The target is an EAL domain-containing protein from Planococcaceae, possibly just one domain of it: MRKLFQTGSSVTIEDFSSLRINGPYALLKLGPDFAIISSGEYRIEAIGTDLTVETLSEEVAVFTFTSITAMNVTTGAEKEALHDA

The binder is a nanobody, and it starts with this sequence: EVQLVESGGGLVQPGGSLRLSCAASGFTLSDLRLSWVRQAPGKGLEWVADIIPILDDIYYVDSVKGRFTISRDNAKKSLYLQMNSLRAEDTAVYYCARGKIRFRPSNDFDHRGQGTLVTVSS

Computed backbone of the complex, before any changes:
């Protein structure tokens, strides 16, 4: 996801098992096999097994899984338009 | 300094109730998994209940579901376990514990208190 430079917020995956978010974030939902976080305009969904939350600070969140099997990054605002039908 | 101090244990008859308290200091309750675990005589630790305040999630082991209620009071930095319909098999030392947020039963805690004894006997 990094192209030209690192500015503001970032999302990093290490060893396909650790997810680090730098910058302001909000936890949307966590479960045993997933983490859904917002950062800026983006909604970040990581899917894996056996989630542990390693760090939750003001501008750093670190999540580890036994392994991450999928990542979805979408524009978070678009999801607010869907209703429960 | 992180401290967890349990209280409220005692001797009670089957069918009775007890409320356990855990006074916490040296950390913010909202950022961690808070748990009650217990150890029956001669047995290993058994996870009983979790509360994950930042998610408003609460989990119980099946054997206590419907009988025990975990709760917290952030202003008083306290964790509680209301135990109703107590049975002889609930006899154990109960510990208040904290750890990283996990979503499966785990005894992987970074701090726990000294424990409070609950004896359920006629």
């Amino acid at each position: 996801m990094r192209k030209l430079f690192q500015t503001g917020s970032s999302v990093t995956i290490e060893d396909f098992s650790s997810l680090r978010i730098n910058g302001p974030y909000a936890l949307l939902k966590l479960g045993p096999d997933f983490a859904i976080i917002s950062s800026g305009e983006y909604r970040i969904e990581a899917i894996g097994t056996d989630l542990t939350v390693e760090t939750l600070s003001e501008e750093v969140a670190v999540f580890t899984f036994t392994s991450i099997t999928a990542m979805n990054v979408t524009t978070g605002a678009e999801k607010e338009a869907l209703h429960d039908a | 300094e992180v401290q967890l101090v349990e209280s409220g244990g005692g001797l009670v008859q089957p069918g009775g109730s007890l409320r356990l308290s855990c006074a916490a200091s040296g950390f913010t309750l909202s950022d961690l998994r808070l748990s009650w675990v217990r150890q029956a005589p001669g047995k290993g630790l058994e996870w009983v209940a979790d509360i994950i305040p930042i998610l408003d999630d609460i989990y119980y082991v099946d054997s206590v579901k419907g009988r025990f209620t975990i709760s917290r009071d952030n202003a008083k930095k306290s964790l509680y376990l209301q135990m109703n319909s107590l049975r002889a098999e609930d006899t154990a030392v109960y510990y208040c514990a904290r750890g990283k947020i996990r979503f499966r039963p785990s005894n992987d805690f970074d701090h726990r208190g000294q424990g409070t004894l609950v004896t359920v006997s006629s």

The site is a patch of target strands carrying Leu27, Leu30, Gly31, Thr52, Val53, Glu54 and Leu56, with loops adding Pro32, Asp33, Asp50 and Leu51. Numbering is sequential along each chain, with no antibody scheme. Plausible as they may look, the structures and binding effects are all computed predictions, not measurements.

We begin with three edits in the binder's CDR3: lysine 100 to arginine, arginine 102 to leucine and arginine 104 to tyrosine. Lys100 forms a salt bridge with target Glu54, Arg102 hydrogen-bonds to target Thr52, and Arg104 grazes target Asp50. Predicted binding is weaker, so the starting design remains the running best. The candidate has no reliable placement on the target, and we cannot single out a cause.

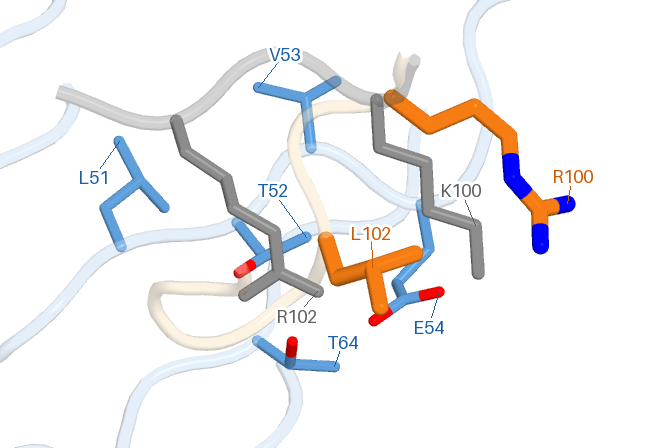
Lysine 100 to arginine and arginine 102 to leucine are overlaid on the earlier pose near target Thr52 and Glu54, with old side chains gray, new ones orange and target residues blue. These views use one predicted model apiece and draw its polar contacts as dashes; a bond that most other predictions lack is treated as absent in the text.

Next comes leucine 32 to tyrosine, at a CDR1 position with no stable target contact. This candidate is expected to be a stronger binder and becomes the running best. Tyr32 makes no lasting contact either, but binder Asp31 now rests against target Leu56, and Arg104 forms a salt bridge with target Asp50. The effect is probably indirect, through the way the loops sit.

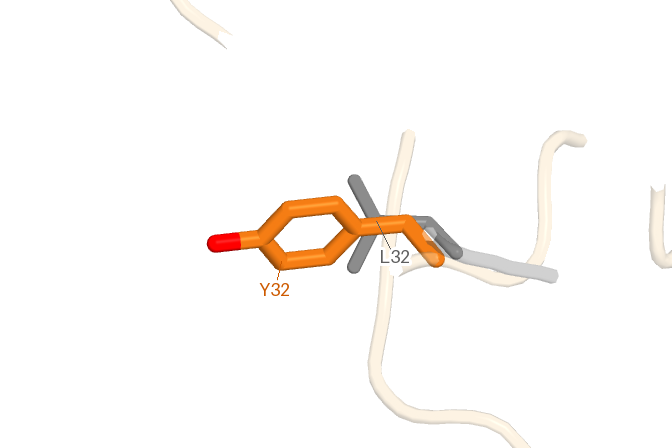
Leucine 32 to tyrosine is shown with no target residue close enough to draw.

Now take serine 30 to asparagine, arginine 102 to lysine and asparagine 107 to leucine. Of these, only Arg102 consistently touches the target, at Thr52. Predicted binding is stronger, and all three edits carry forward. Lys102 keeps that contact and the other two gain none, so the contacts leave the improvement unexplained.

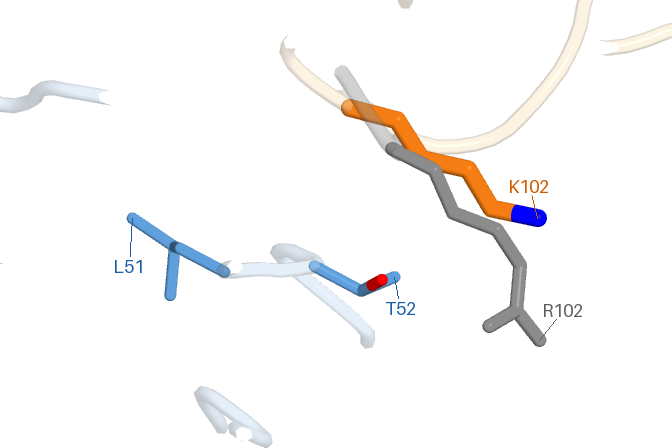
Arginine 102 to lysine appears beside target Leu51 and Thr52.

The following candidate reverses one of those edits, asparagine 30 to serine, at a CDR1 position without a steady partner. It is expected to be a weaker binder, so Asn30 stays. Ser30 finds no partner either, while binder Ile54 gains packing against target Leu27 and binder Leu55 loses target Leu30. Asn30 may help position the neighboring loops.

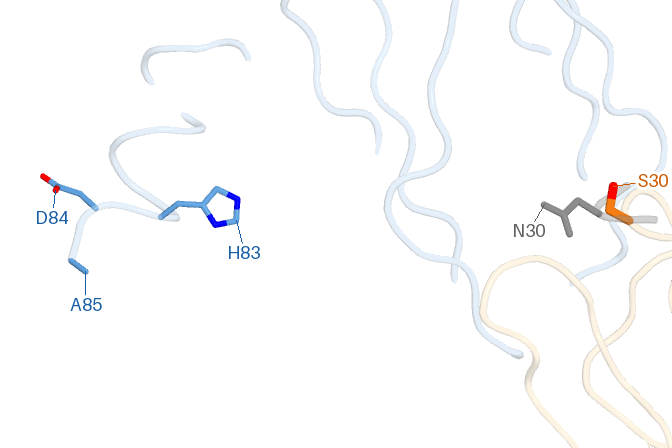
Asparagine 30 to serine is shown near target His83, Asp84 and Ala85.

Consider asparagine 30 to histidine, leucine 55 to threonine and isoleucine 101 to tyrosine. Asn30 has no regular contact, Leu55 in CDR2 lies against target Leu30, and Ile101 holds target Val53 through packing and a hydrogen bond between backbones. Predicted binding is much weaker, and we keep the running best. No dependable pose emerges. Shrinking one hydrophobic contact while enlarging another could spoil the fit, though the edits cannot be separated.

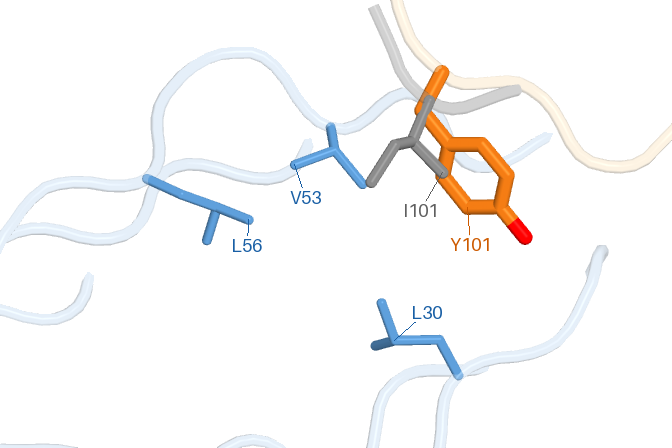
Isoleucine 101 to tyrosine is drawn with target Leu30, Val53 and Leu56.

Another candidate pairs isoleucine 54 to tryptophan with arginine 104 to tyrosine. Ile54, in CDR2, only brushes target Leu27, while Arg104 has its salt bridge with target Asp50. The pair is expected to give a weaker binder and is dropped. The pose shifts, Trp54 packs against target Leu27 and Leu30, and Tyr104 has no stable contact. Losing the charge pair may outweigh the added packing.

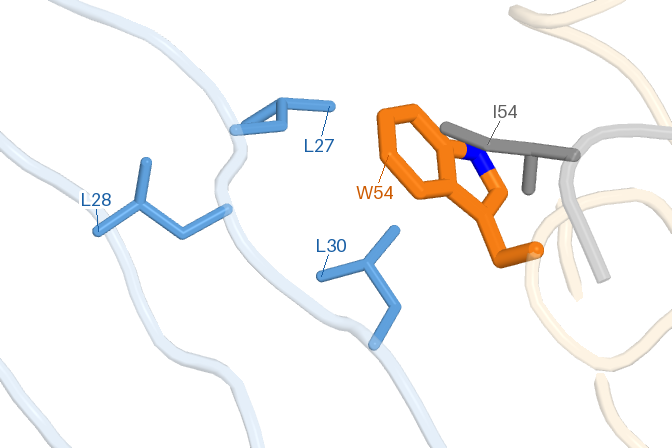
Isoleucine 54 to tryptophan appears near target Leu27 and Leu30, with the old binder overlaid on the new pose.

Then we have aspartate 31 to asparagine, phenylalanine 103 to serine and arginine 104 to histidine. Asp31 touches target Leu56, Phe103 covers target Leu30, Gly31, Pro32 and Leu51, and Arg104 pairs with target Asp50. Predicted binding is far weaker, leaving the running best unchanged. The binder cannot be placed with confidence, plausibly because a hydrophobic anchor and a positive charge disappear together.

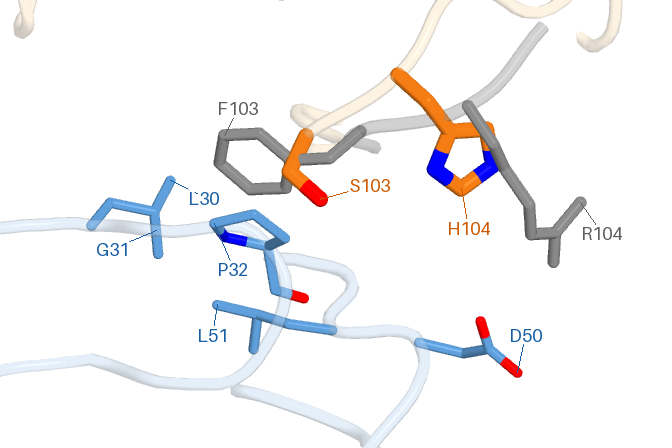
Phenylalanine 103 to serine and arginine 104 to histidine are shown with target Leu30, Pro32 and Asp50.

What about isoleucine 54 to glycine, at that light contact with target Leu27? This is expected to be a weaker binder, and the edit is set aside. Gly54 makes no steady contact. Even marginal packing may be useful here, or glycine may make CDR2 too flexible.

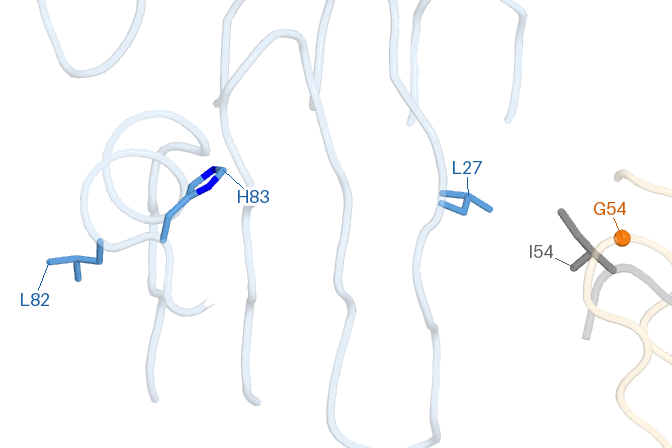
Isoleucine 54 to glycine is drawn with target Leu27, Leu82 and His83.

We turn to asparagine 30 to serine, aspartate 57 to leucine and isoleucine 101 to leucine. Only Ile101 has a consistent partner, target Val53. Predicted binding is much weaker, and none of the edits is kept. There is no trustworthy pose to inspect. Isoleucine's branching near the backbone may favor strand-like pairing, but Ser30 is already unfavorable alone, so Leu101 cannot take all the blame.

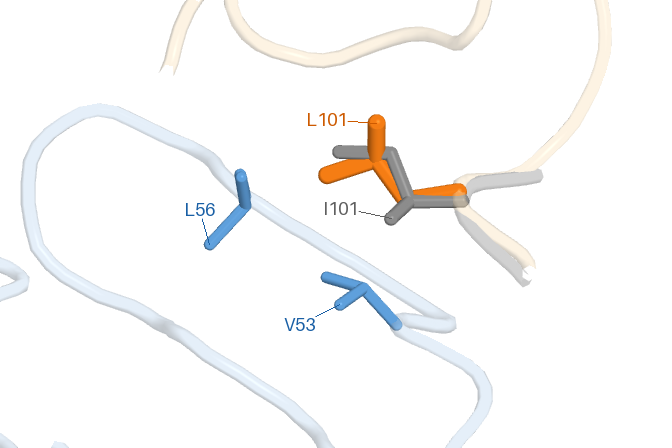
Isoleucine 101 to leucine appears beside target Val53 and Leu56.

Arginine 104 to phenylalanine changes just the residue that bridges to target Asp50. The candidate is expected to be a weaker binder, so arginine stays. Phe104 has no lasting target contact. This isolated edit suggests that the acidic loop favors a positive partner, which an aromatic ring cannot supply.

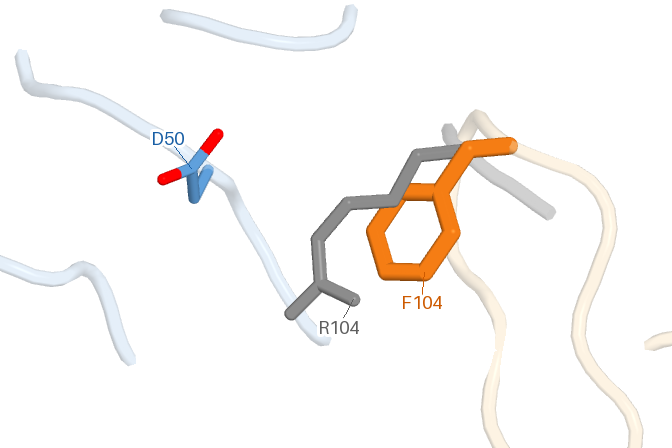
Arginine 104 to phenylalanine is shown with target Asp50.

In CDR2, we now combine isoleucine 54 to leucine with aspartate 57 to isoleucine. Ile54 skims target Leu27, and Asp57 has no stable contact. Predicted binding is stronger, making this the running best. Leu54 packs against target His83, while Ile57 has no regular partner. The new packing may help, but either edit could be responsible.

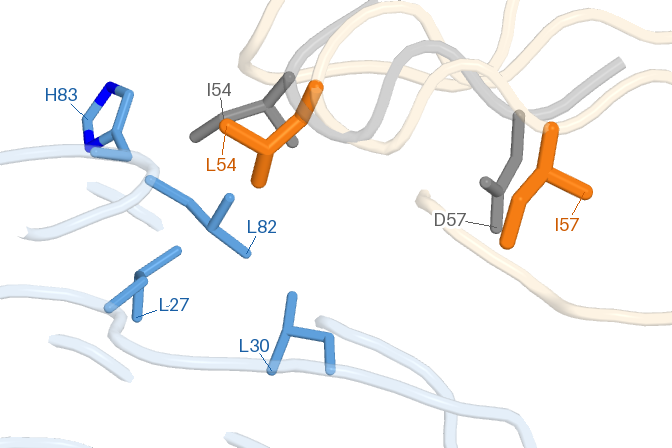
Isoleucine 54 to leucine and aspartate 57 to isoleucine are drawn with target Leu27, Leu30 and His83.

Next are leucine 29 to glutamate and lysine 102 to arginine. Leu29, in CDR1, lacks a steady contact, and Lys102 leans on target Thr52. Predicted binding is essentially unchanged, and the running best stands. Glu29 gains no partner and Arg102 keeps the same packing, which suggests that either positive side chain can serve at 102.

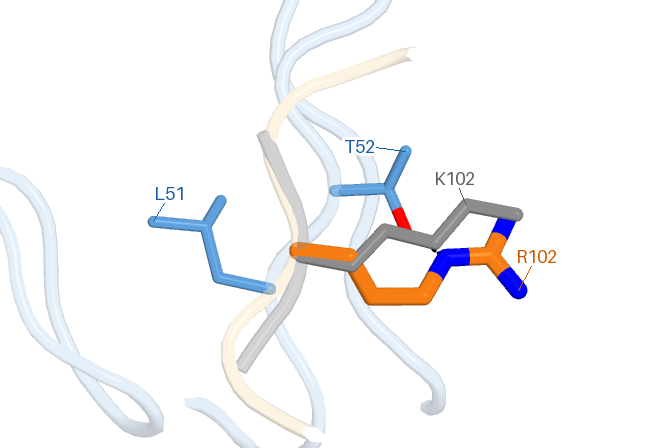
Lysine 102 to arginine appears with target Leu51 and Thr52.

Phenylalanine 103 to tyrosine adds a hydroxyl to the ring lying over target Leu30, Gly31, Pro32 and Leu51. This candidate is expected to be a much weaker binder and is discarded. Tyr103 hydrogen-bonds to the backbone of target Leu30 and Gly31 but leaves Leu51, and binder Arg104 loses its packing against target Asp50. Perhaps the new bonds do not repay the cost of fitting a larger, more polar group here.

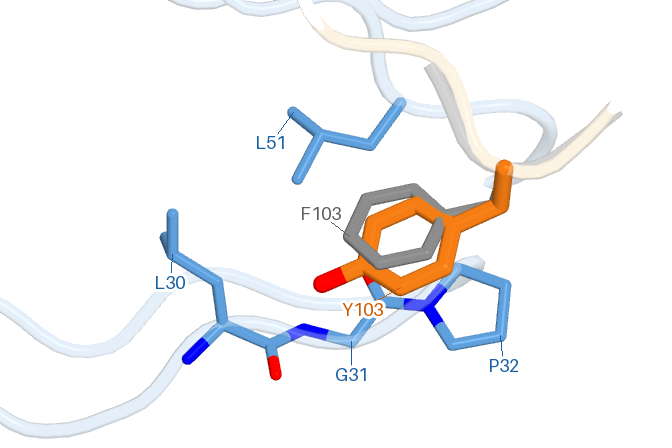
Phenylalanine 103 to tyrosine is shown against target Leu30, Gly31, Pro32 and Leu51.

Phenylalanine 103 to leucine puts an aliphatic side chain on that same patch. Predicted binding is stronger, and the edit joins the running best. The pose shifts, with Leu103 covering target Leu30, Gly31 and Pro32. It too leaves target Leu51, so that loss alone cannot explain the tyrosine result. Binder Leu54 moves from target His83 to Leu56, and Lys100 stops packing against target Glu54. Lys102 trades packing against target Thr52 for a hydrogen bond and gains a salt bridge with target Asp50. The smaller hydrophobic side chain may let CDR3 settle into these polar contacts.

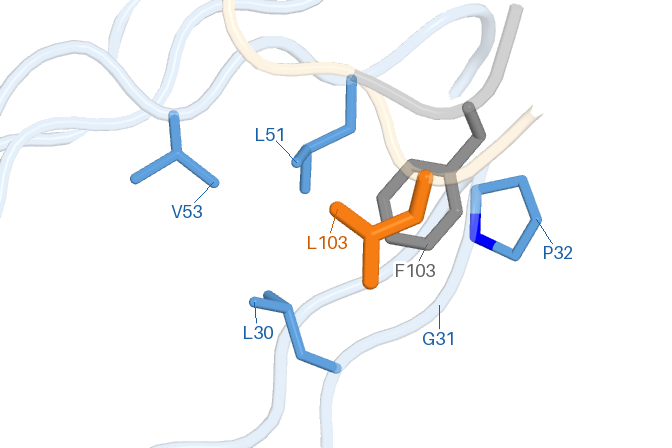
Phenylalanine 103 to leucine is shown against target Leu30, Gly31, Pro32, Leu51 and Val53.

Now come leucine 55 to isoleucine and arginine 104 to methionine. Leu55 rests on target Leu30, and Arg104 at this point touches target Pro32 and bridges to both Asp33 and Asp50. The result is expected to be a far weaker binder, so neither edit stays. Ile55 only grazes target Leu30 and Leu56, and Met104 keeps Pro32 but loses the salt bridges. Looser packing and lost charge may both contribute.

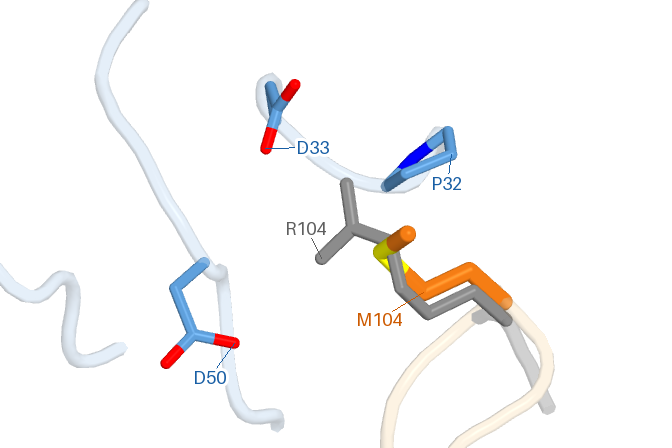
Arginine 104 to methionine appears with target Pro32, Asp33 and Asp50.

Take lysine 102 to glycine with arginine 104 to isoleucine. Lys102 engages target Asp50 and Thr52, and Arg104 engages target Pro32, Asp33 and Asp50. Predicted binding is much weaker, and the running best holds. No convincing pose is found, probably because both positive partners of the acidic loops are gone.

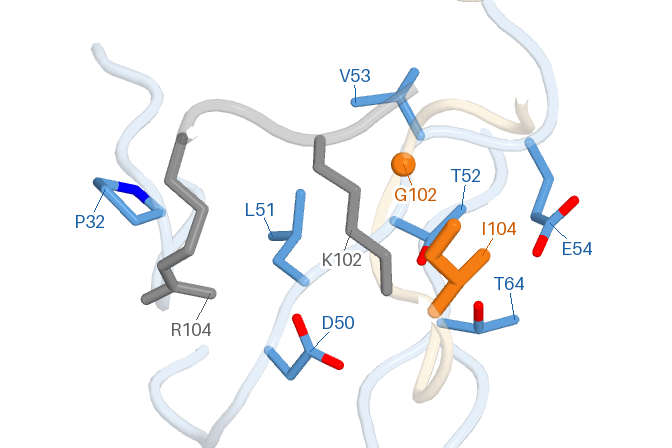
Lysine 102 to glycine and arginine 104 to isoleucine are overlaid on the earlier pose near target Pro32, Asp50 and Thr52.

The overall best is therefore the candidate that introduces Leu103: EVQLVESGGGLVQPGGSLRLSCAASGFTLNDYRLSWVRQAPGKGLEWVADIIPLLDIIYYVDSVKGRFTISRDNAKKSLYLQMNSLRAEDTAVYYCARGKIKLRPSLDFDHRGQGTLVTVSS

It differs from the start by Asn30, Tyr32, Leu54, Ile57, Lys102, Leu103 and Leu107. It is expected to be a much stronger binder than the starting design, although confidence in its modelled interface is only moderate.

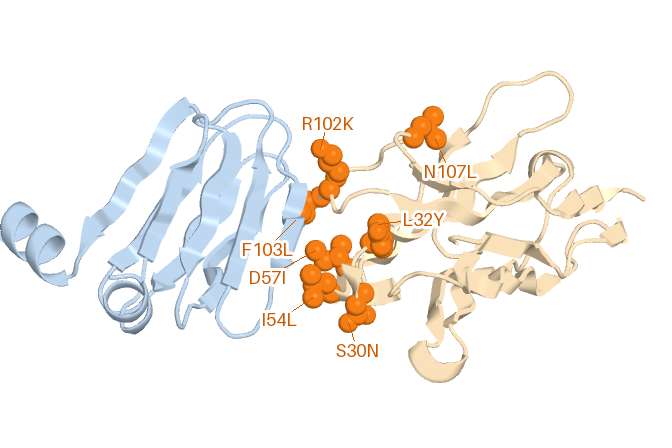
The final complex shows the target in pale blue, the binder in pale orange and the changed side chains as orange spheres.

So what does this target want? The predictions favor an interface carried by CDR3. Ile101 pairs its backbone with target Val53, next to Lys100 resting on target Thr52. A hydrophobic residue at 103, preferably leucine, covers target Leu30, Gly31 and Pro32. Positive side chains flank it, with lysine at 102 meeting target Asp50 and arginine at 104 meeting both Asp33 and Asp50. In CDR2, leucines at 54 and 55 suit target Leu56 and Leu30, while Asn30 and Tyr32 in CDR1 appear to help indirectly.

The predictions argue against an uncharged residue at binder position 104, tyrosine at 103 and glycine at 54. They also suggest caution in replacing Leu55 or Ile101, though that evidence comes only from combined edits.